# Shaping a minibinder for an XRE family regulator

A phenylalanine juts from a helix of the target, an XRE family transcriptional regulator from Flavobacteriales, with leucines and valines around it and charged residues farther out. A 76-residue minibinder is modelled with its first and third helices across this surface.

Target sequence: MKSIAFGKRLTEVRKDKKMSQDEVGKLVGVHAAVIGRYEREEVKPSIEMATQLAEVLEISLDYLVGSTDVLLEKSIVSKILDTQKLKENDRQHVFALLDAFNKLNCNL

Starting binder sequence: SPEFEEVVRLNHALHDRLVRQIAASGLPEAPGLLRALDRIERELRRAHRRGSPRGLFEVFLGLIRVALAFHDAEAQ

In silico complex, binder last:
């Protein structure tokens, strides 16, 4: 399943850059154990955390994600909306849906 | 779950809003956009029956695409 690929890609990039879980954790503000959980896919990072991980590892978010993870698709939708011409009411409705999807993911 | 039903409700609300806006627009593109919204409504009902969060997200992306196409047509 492509969601498994996130943890493996995170491990591969971190090791390629010669960084420990502790070093990555310090850069994104979490304990090394949390990085380990992401790599073993015991916990999925938020969109914000995945973006921070991509930044500290100096790779694109798209490269770090090899799949259509719903959390990461929400990040892509947000980028599309930043370039938009949607009316304010339409943008507000889209953001309400994104918030509702975030709440749904926390309960899945 | 209440969270799942809220996503369903919000997708229906966005769909219905777009139908009203596009139907009132008088644009030559409106019939094609309304046909796309009919297909998306069927997909929304299907995703609801199946309890499929991924299906609901695909519906959401489809609604965004229709909204963007409508905006582009209005700008002409």
């Amino acid at each position: 399943m492509k969601s498994i690929a996130f943890g493996k890609r995170l491990t591969e990039v971190r090791k390629d850059k010669k960084m420990s879980q502790d070093e990555v954790g310090k850069l994104v503000g979490v304990h090394a154990a949390v990085i380990g959980r992401y790599e073993r896919e015991e916990v999925k990072p938020s969109i914000e955390m995945a973006t921070q991980l991509a930044e500290v590892l100096e790779i694109s978010l798209d490269y770090l994600v090899g799949s259509t993870d719903v959390l990461l698709e929400k990040s892509i939708v947000s980028k599309i909306l930043d370039t938009q011409k949607l009316k304010e009411n339409d943008r507000q409705h889209v953001f309400a849906l994104l918030d509702a999807f975030n709440k749904l993911n926390c309960n899945l | 779950s209440p969270e799942f039903e809220e996503v369903v409700r919000l997708n229906h609300a966005l769909h219905d809003r777009l139908v009203r806006q596009i139907a009132a627009s008088g644009l030559p593109e409106a019939p094609g956009l309304l046909r796309a919204l009919d297909r998306i409504e069927r997909e929304l009902r299907r995703a609801h029956r199946r309890g499929s969060p991924r299906g609901l997200f695909e519906v959401f992306l489809g609604l965004i695409r229709v909204a963007l196409a409508f905006h582009d047509a209005e700008a002409q």

All structures and binding effects described here come from prediction, and none is measured.

## Round 1

What does asparagine in place of Val7 do on the binder's first helix?

Result: Predicted affinity is far lower than for the starting design, which is retained. Val7 rests against the target's Ala100 and Phe101. The variant cannot be placed reliably, but a polar amide probably suits this nonpolar patch poorly.

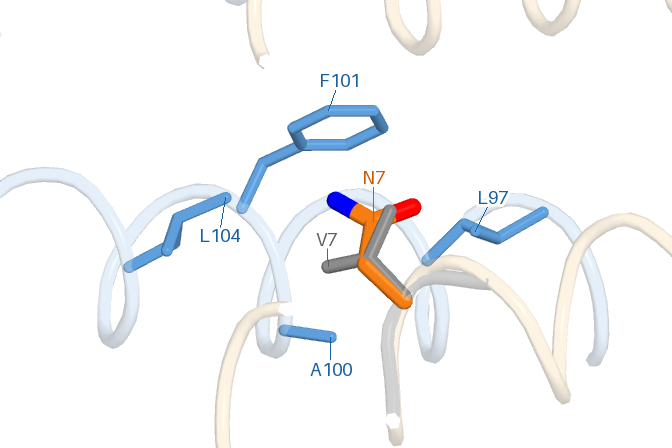
Asparagine (orange) in place of Val7 (gray), overlaid on the earlier pose, with target Ala100 and Phe101 (blue). The close-ups each come from a single predicted structure, whose polar contacts are dashed; only those that persist from model to model count as bonds in the text.

## Round 2

How does lysine in place of Leu56 fare on the binder's third helix?

Result: The mutation is computed to be unfavorable and is dropped. Leu56 touches the target's Phe101. Where the lysine would sit is uncertain, though burying its charge is a likely cost.

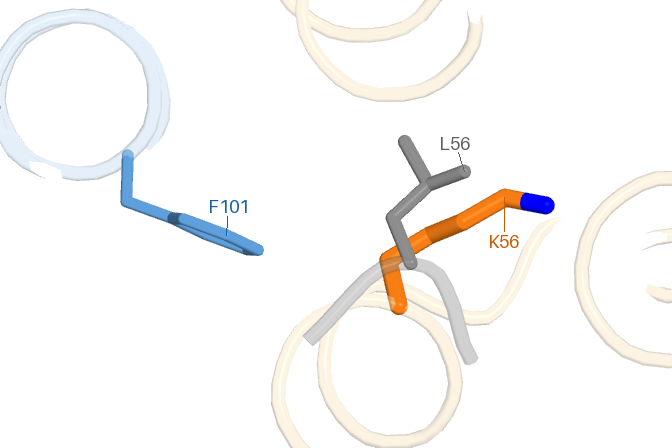
Lysine in place of Leu56, beside target Phe101.

## Round 3

What follows from tyrosine in place of Phe60, a turn farther along the binder?

Result: Predicted affinity is about the same, and Phe60 stays. Either ring covers the target's Val94, Leu97, Leu98 and Phe101. Tyrosine adds a hydrogen bond to the Val94 backbone, perhaps offset by the loss of binder Glu74's salt bridge with target Lys87.

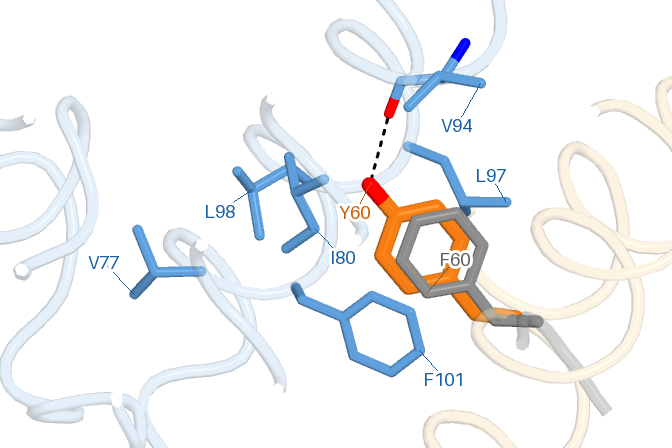
Tyrosine in place of Phe60, among target Val94, Leu97, Leu98 and Phe101.

## Round 4

What if the binder takes methionine in place of Val7 and leucine in place of both Phe60 and Ile64?

Result: This is expected to be a much weaker binder and is set aside. The original residues cover the target's nonpolar stripe from Val94 to Phe101. The replacements are also hydrophobic, suggesting that shape matters, but no dependable model shows which is responsible.

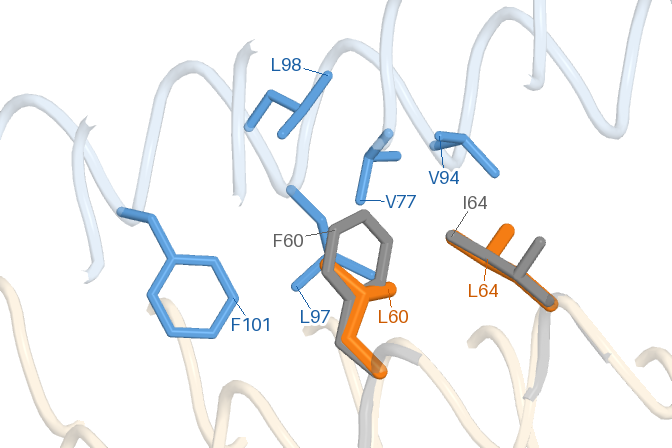
Leucines in place of Phe60 and Ile64, overlaid on the earlier pose, with target Val94, Leu98 and Phe101.

## Round 5

How does the binder respond to tryptophan in place of Val7?

Result: It scores far below the starting design, so valine remains. No trustworthy bound arrangement emerges. The space beside target Ala100 and Phe101 is probably too tight for a double ring.

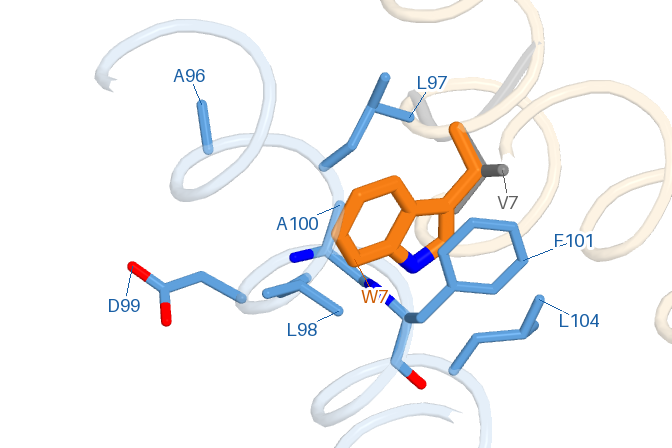
Tryptophan in place of Val7, overlaid on the earlier pose, with target Leu97, Ala100 and Phe101.

## Round 6

What does aspartate in place of Arg65 do on the binder's third helix?

Result: Predicted affinity is much higher, making this the best design so far. Arg65 has no lasting target contact, whereas aspartate forms a salt bridge with target Lys79, which binder Ile64 now also touches. Reversing the charge plausibly turns repulsion into attraction.

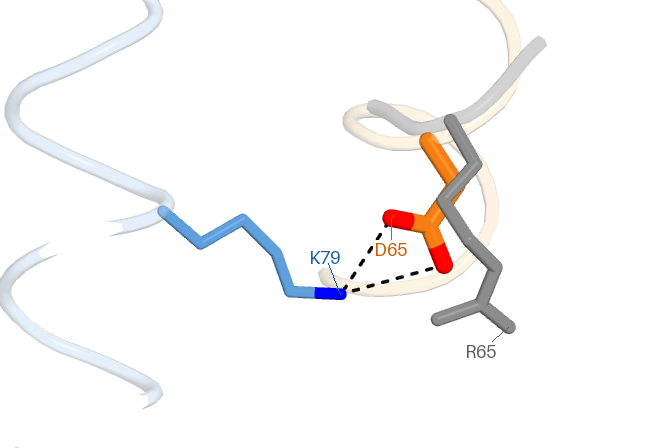
Aspartate in place of Arg65, beside target Lys79.

## Round 7

What comes of tryptophan in place of Pro53, early in the binder's third helix?

Result: The variant scores below the best design so far, and proline stays. Proline lies against target Leu104, while tryptophan meets target Leu108 instead. Contact with that loop residue may be a poor substitute for a compact fit against the helix.

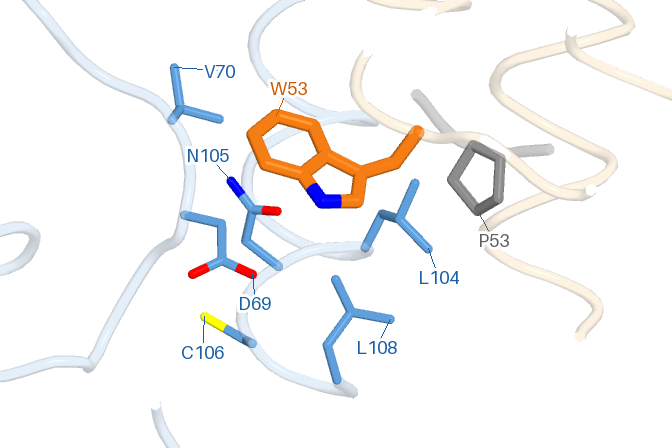
Tryptophan in place of Pro53, near target Leu104, Cys106 and Leu108.

## Round 8

How does the binder fare with phenylalanine in place of Ser1 and glutamine in place of both Leu14 and Phe57?

Result: The combination is computed to be strongly unfavorable and is discarded. At the binder's tip, position 1 loses a marginal contact with target Leu104. Leu14 leans on target His93, which glutamine only grazes, and position 57 keeps target Phe101 but loses Ile76. Reduced nonpolar packing is a likely cause, though no mutation is isolated.

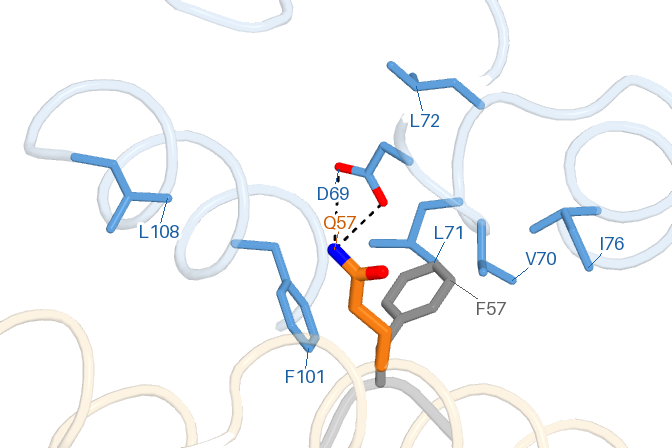
Glutamine in place of Phe57, near target Val70, Ile76 and Phe101.

## Round 9

What about phenylalanine in place of Leu56, isoleucine in place of Phe60 and leucine in place of Ile64 on the binder?

Result: Predicted affinity is lower, and none is kept. Position 56 gains target Leu104 as binder Pro53 loses it. Position 60 gives up target Val94 and Leu98, and position 64 loses target Thr83. Extra bulk at one end apparently cannot repay thinner packing in the middle.

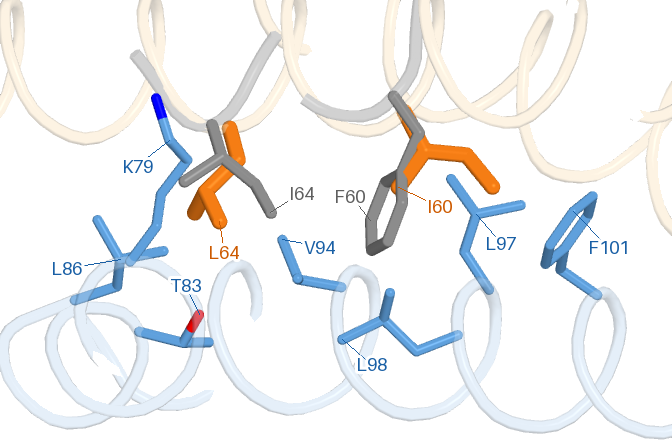
Isoleucine in place of Phe60 and leucine in place of Ile64, with target Thr83, Val94 and Leu98.

## Round 10

What is the effect of serine in place of Arg17 on the binder's first helix?

Result: The variant is expected to be a stronger binder and is carried forward. Arginine touches target Asn89 and forms a salt bridge with Asp90, while serine hardly reaches either. However, binder Gln21 now hydrogen-bonds to Asp90, so the smaller residue may let its neighbor settle in.

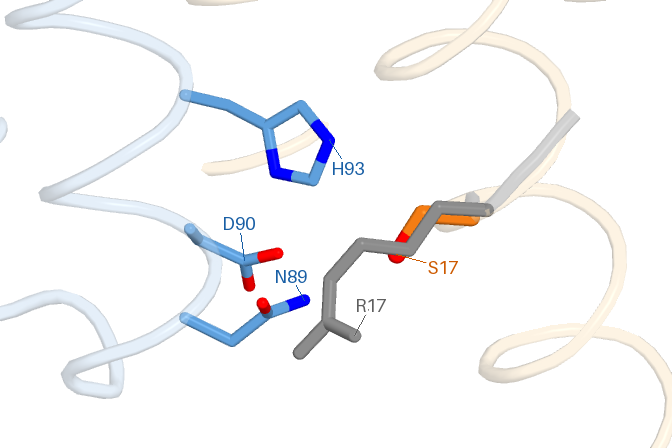
Serine in place of Arg17, facing target Asn89, Asp90 and His93.

## Round 11

And serine in place of the binder's Ile64?

Result: Predicted affinity is far lower, so isoleucine remains. It fits among target Lys79, Thr83 and Val94, whereas serine merely brushes Val94. Binder Leu68 and Asp72 also lose their hold on target Lys85. The small polar residue probably leaves a gap.

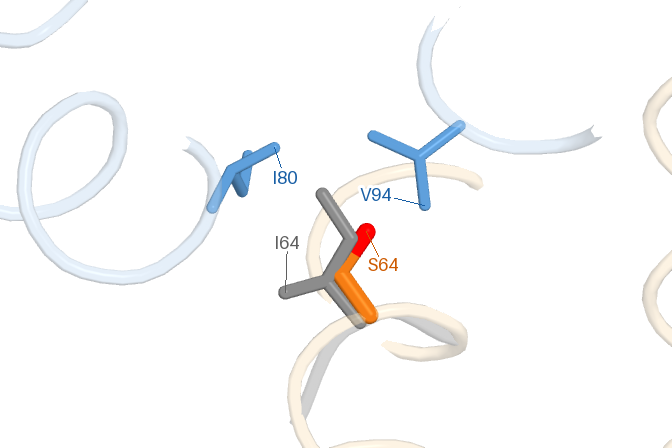
Serine in place of Ile64, with the earlier binder overlaid on the new pose, near target Ile80 and Val94.

## Round 12

What happens with asparagine in place of the binder's Phe60?

Result: A much weaker binder is expected, and the mutation is rejected. Asparagine still reaches target Leu97 and Phe101 but misses Val94 and Leu98, and binder Glu3, Pro53 and Ile64 also lose contacts. Since tyrosine is tolerated here, a broad ring seems important for spanning the patch.

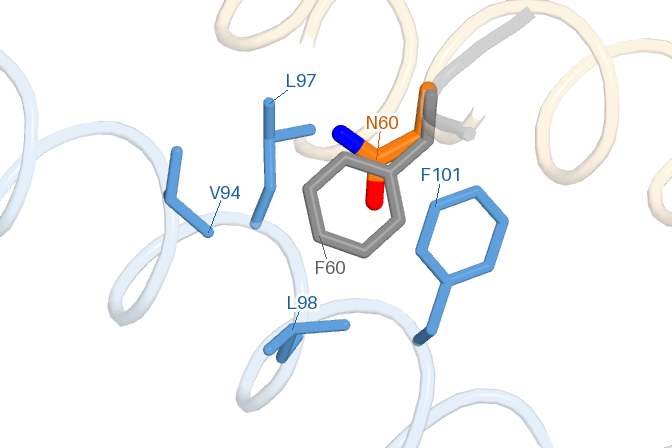
Asparagine in place of Phe60, among target Val94, Leu97, Leu98 and Phe101.

## Round 13

How do glutamine in place of Ser17, alanine in place of Arg54 and glutamate in place of His71 affect the binder?

Result: Together they score below the best design so far and are dropped. Positions 17 and 54 have little target contact before or after. Late in the third helix, Glu71 gains a salt bridge with target Lys87 but lacks histidine's contact with Leu86 and hydrogen bond to the Lys85 backbone. Those losses may outweigh the new pairing, though the mutations' effects cannot be separated.

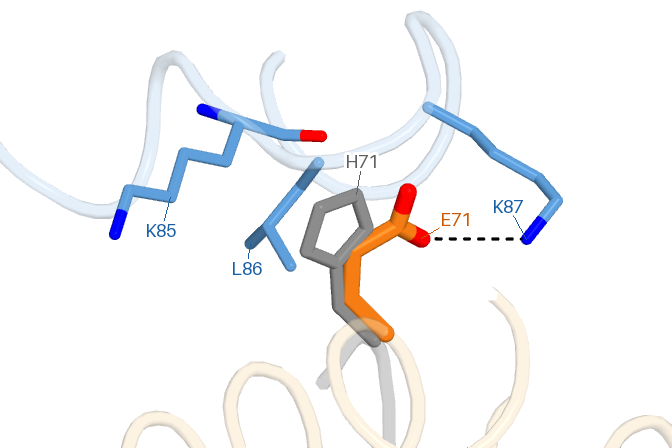
Glutamate in place of His71, beside target Lys85, Leu86 and Lys87.

## Round 14

What if the binder's first helix carries aspartate in place of Glu3 and phenylalanine in place of both Ala13 and Leu14?

Result: The set is computed to be favorable and joins the best design so far. Asp3 keeps contact with target Lys103 and Leu104, and position 13 still only skims target His93. Phe14 adds target Val94 to leucine's contacts with His93 and Leu97. Binder Ser17 gains a hydrogen bond to target Asn89, while binder His71 loses its bond to the target's Lys85 backbone. Wider packing at position 14 may help, but the credit belongs to the set.

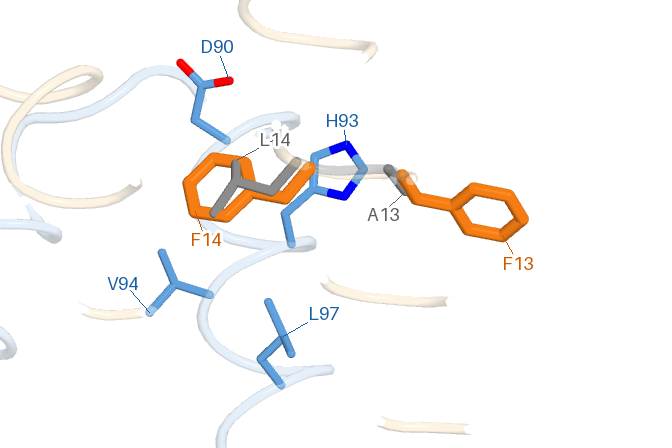
Phenylalanines in place of Ala13 and Leu14, near target His93, Val94 and Leu97.

## Round 15

What does leucine in place of the binder's Ile64 do by itself?

Result: Predicted affinity is lower, and isoleucine is retained. Leucine keeps target Lys79 and Thr83 but trades Val94 for Ile80. Binder His71 regains its hydrogen bond to target Lys85 yet leaves Leu86. Isoleucine's branching probably fits this recess better.

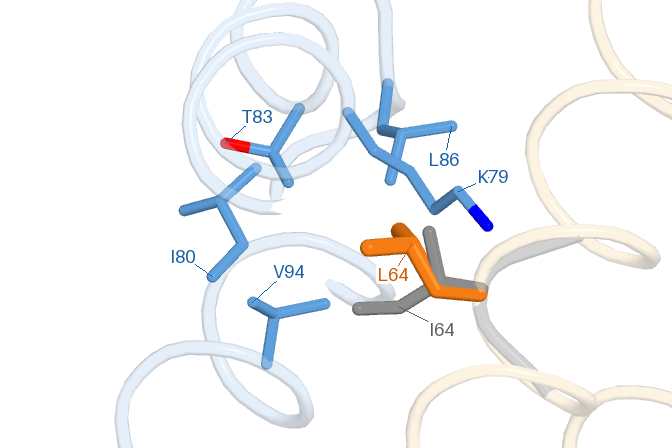
Leucine in place of Ile64, among target Lys79, Ile80, Thr83 and Val94.

## Round 16

How does the binder fare with phenylalanine in place of Leu10, threonine in place of Phe57 and aspartate in place of Ile64?

Result: It scores far below the best design so far and is not adopted. Leu10 normally meets target Ala96 and Leu97, Phe57 meets target Val70, Ile76, Phe101 and Leu108, and Ile64 reaches target Val94. With no reliable model of the variant, the lost ring and a buried charge are only possible explanations.

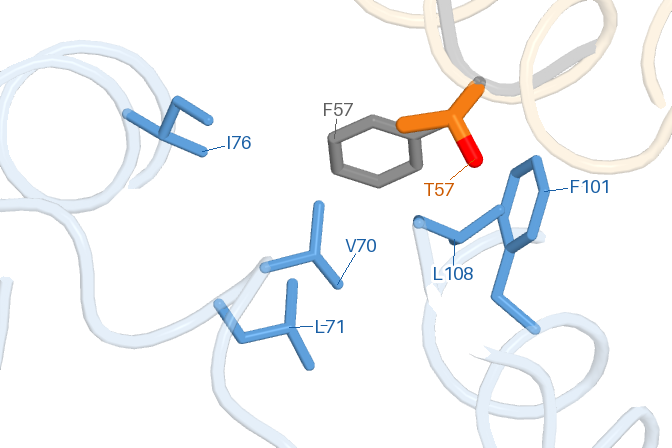
Threonine in place of Phe57, overlaid on the earlier pose, with target Val70, Ile76 and Phe101.

## What the target wants from a binder

The best design overall comes from round 14, with predicted affinity far higher than at the start and a confidently modelled interface. Its new residues are Asp3, Phe13, Phe14, Ser17 and Asp65.

Final binder sequence: SPDFEEVVRLNHFFHDSLVRQIAASGLPEAPGLLRALDRIERELRRAHRRGSPRGLFEVFLGLIDVALAFHDAEAQ

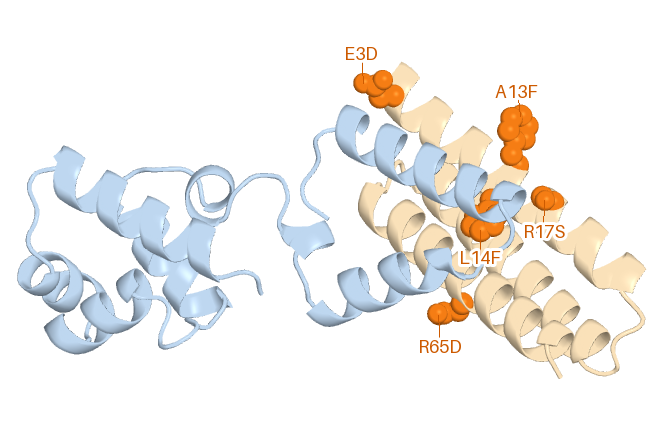
The final complex, with the target pale blue, the binder pale orange and side chains that differ from the start as orange spheres.

The predictions favor a closely fitted nonpolar core over the target's Val94, Leu97, Leu98 and Phe101. On the binder, that means compact valine at 7, proline at 53, leucine at 56, an aromatic ring at 60 and isoleucine at 64. Phenylalanines at 14 and 57 extend the core, although their support comes only from combined mutations.

At the rim, the predictions favor an acidic residue at binder position 65, facing target Lys79, and small serine over arginine at binder position 17. Binder Asp72 and Glu74 likewise pair with target Lys85 and Lys87. The changes to avoid are small polar or charged residues in the core, tryptophan at binder positions 7 or 53, and hydrophobic swaps that give up contact with target Val94.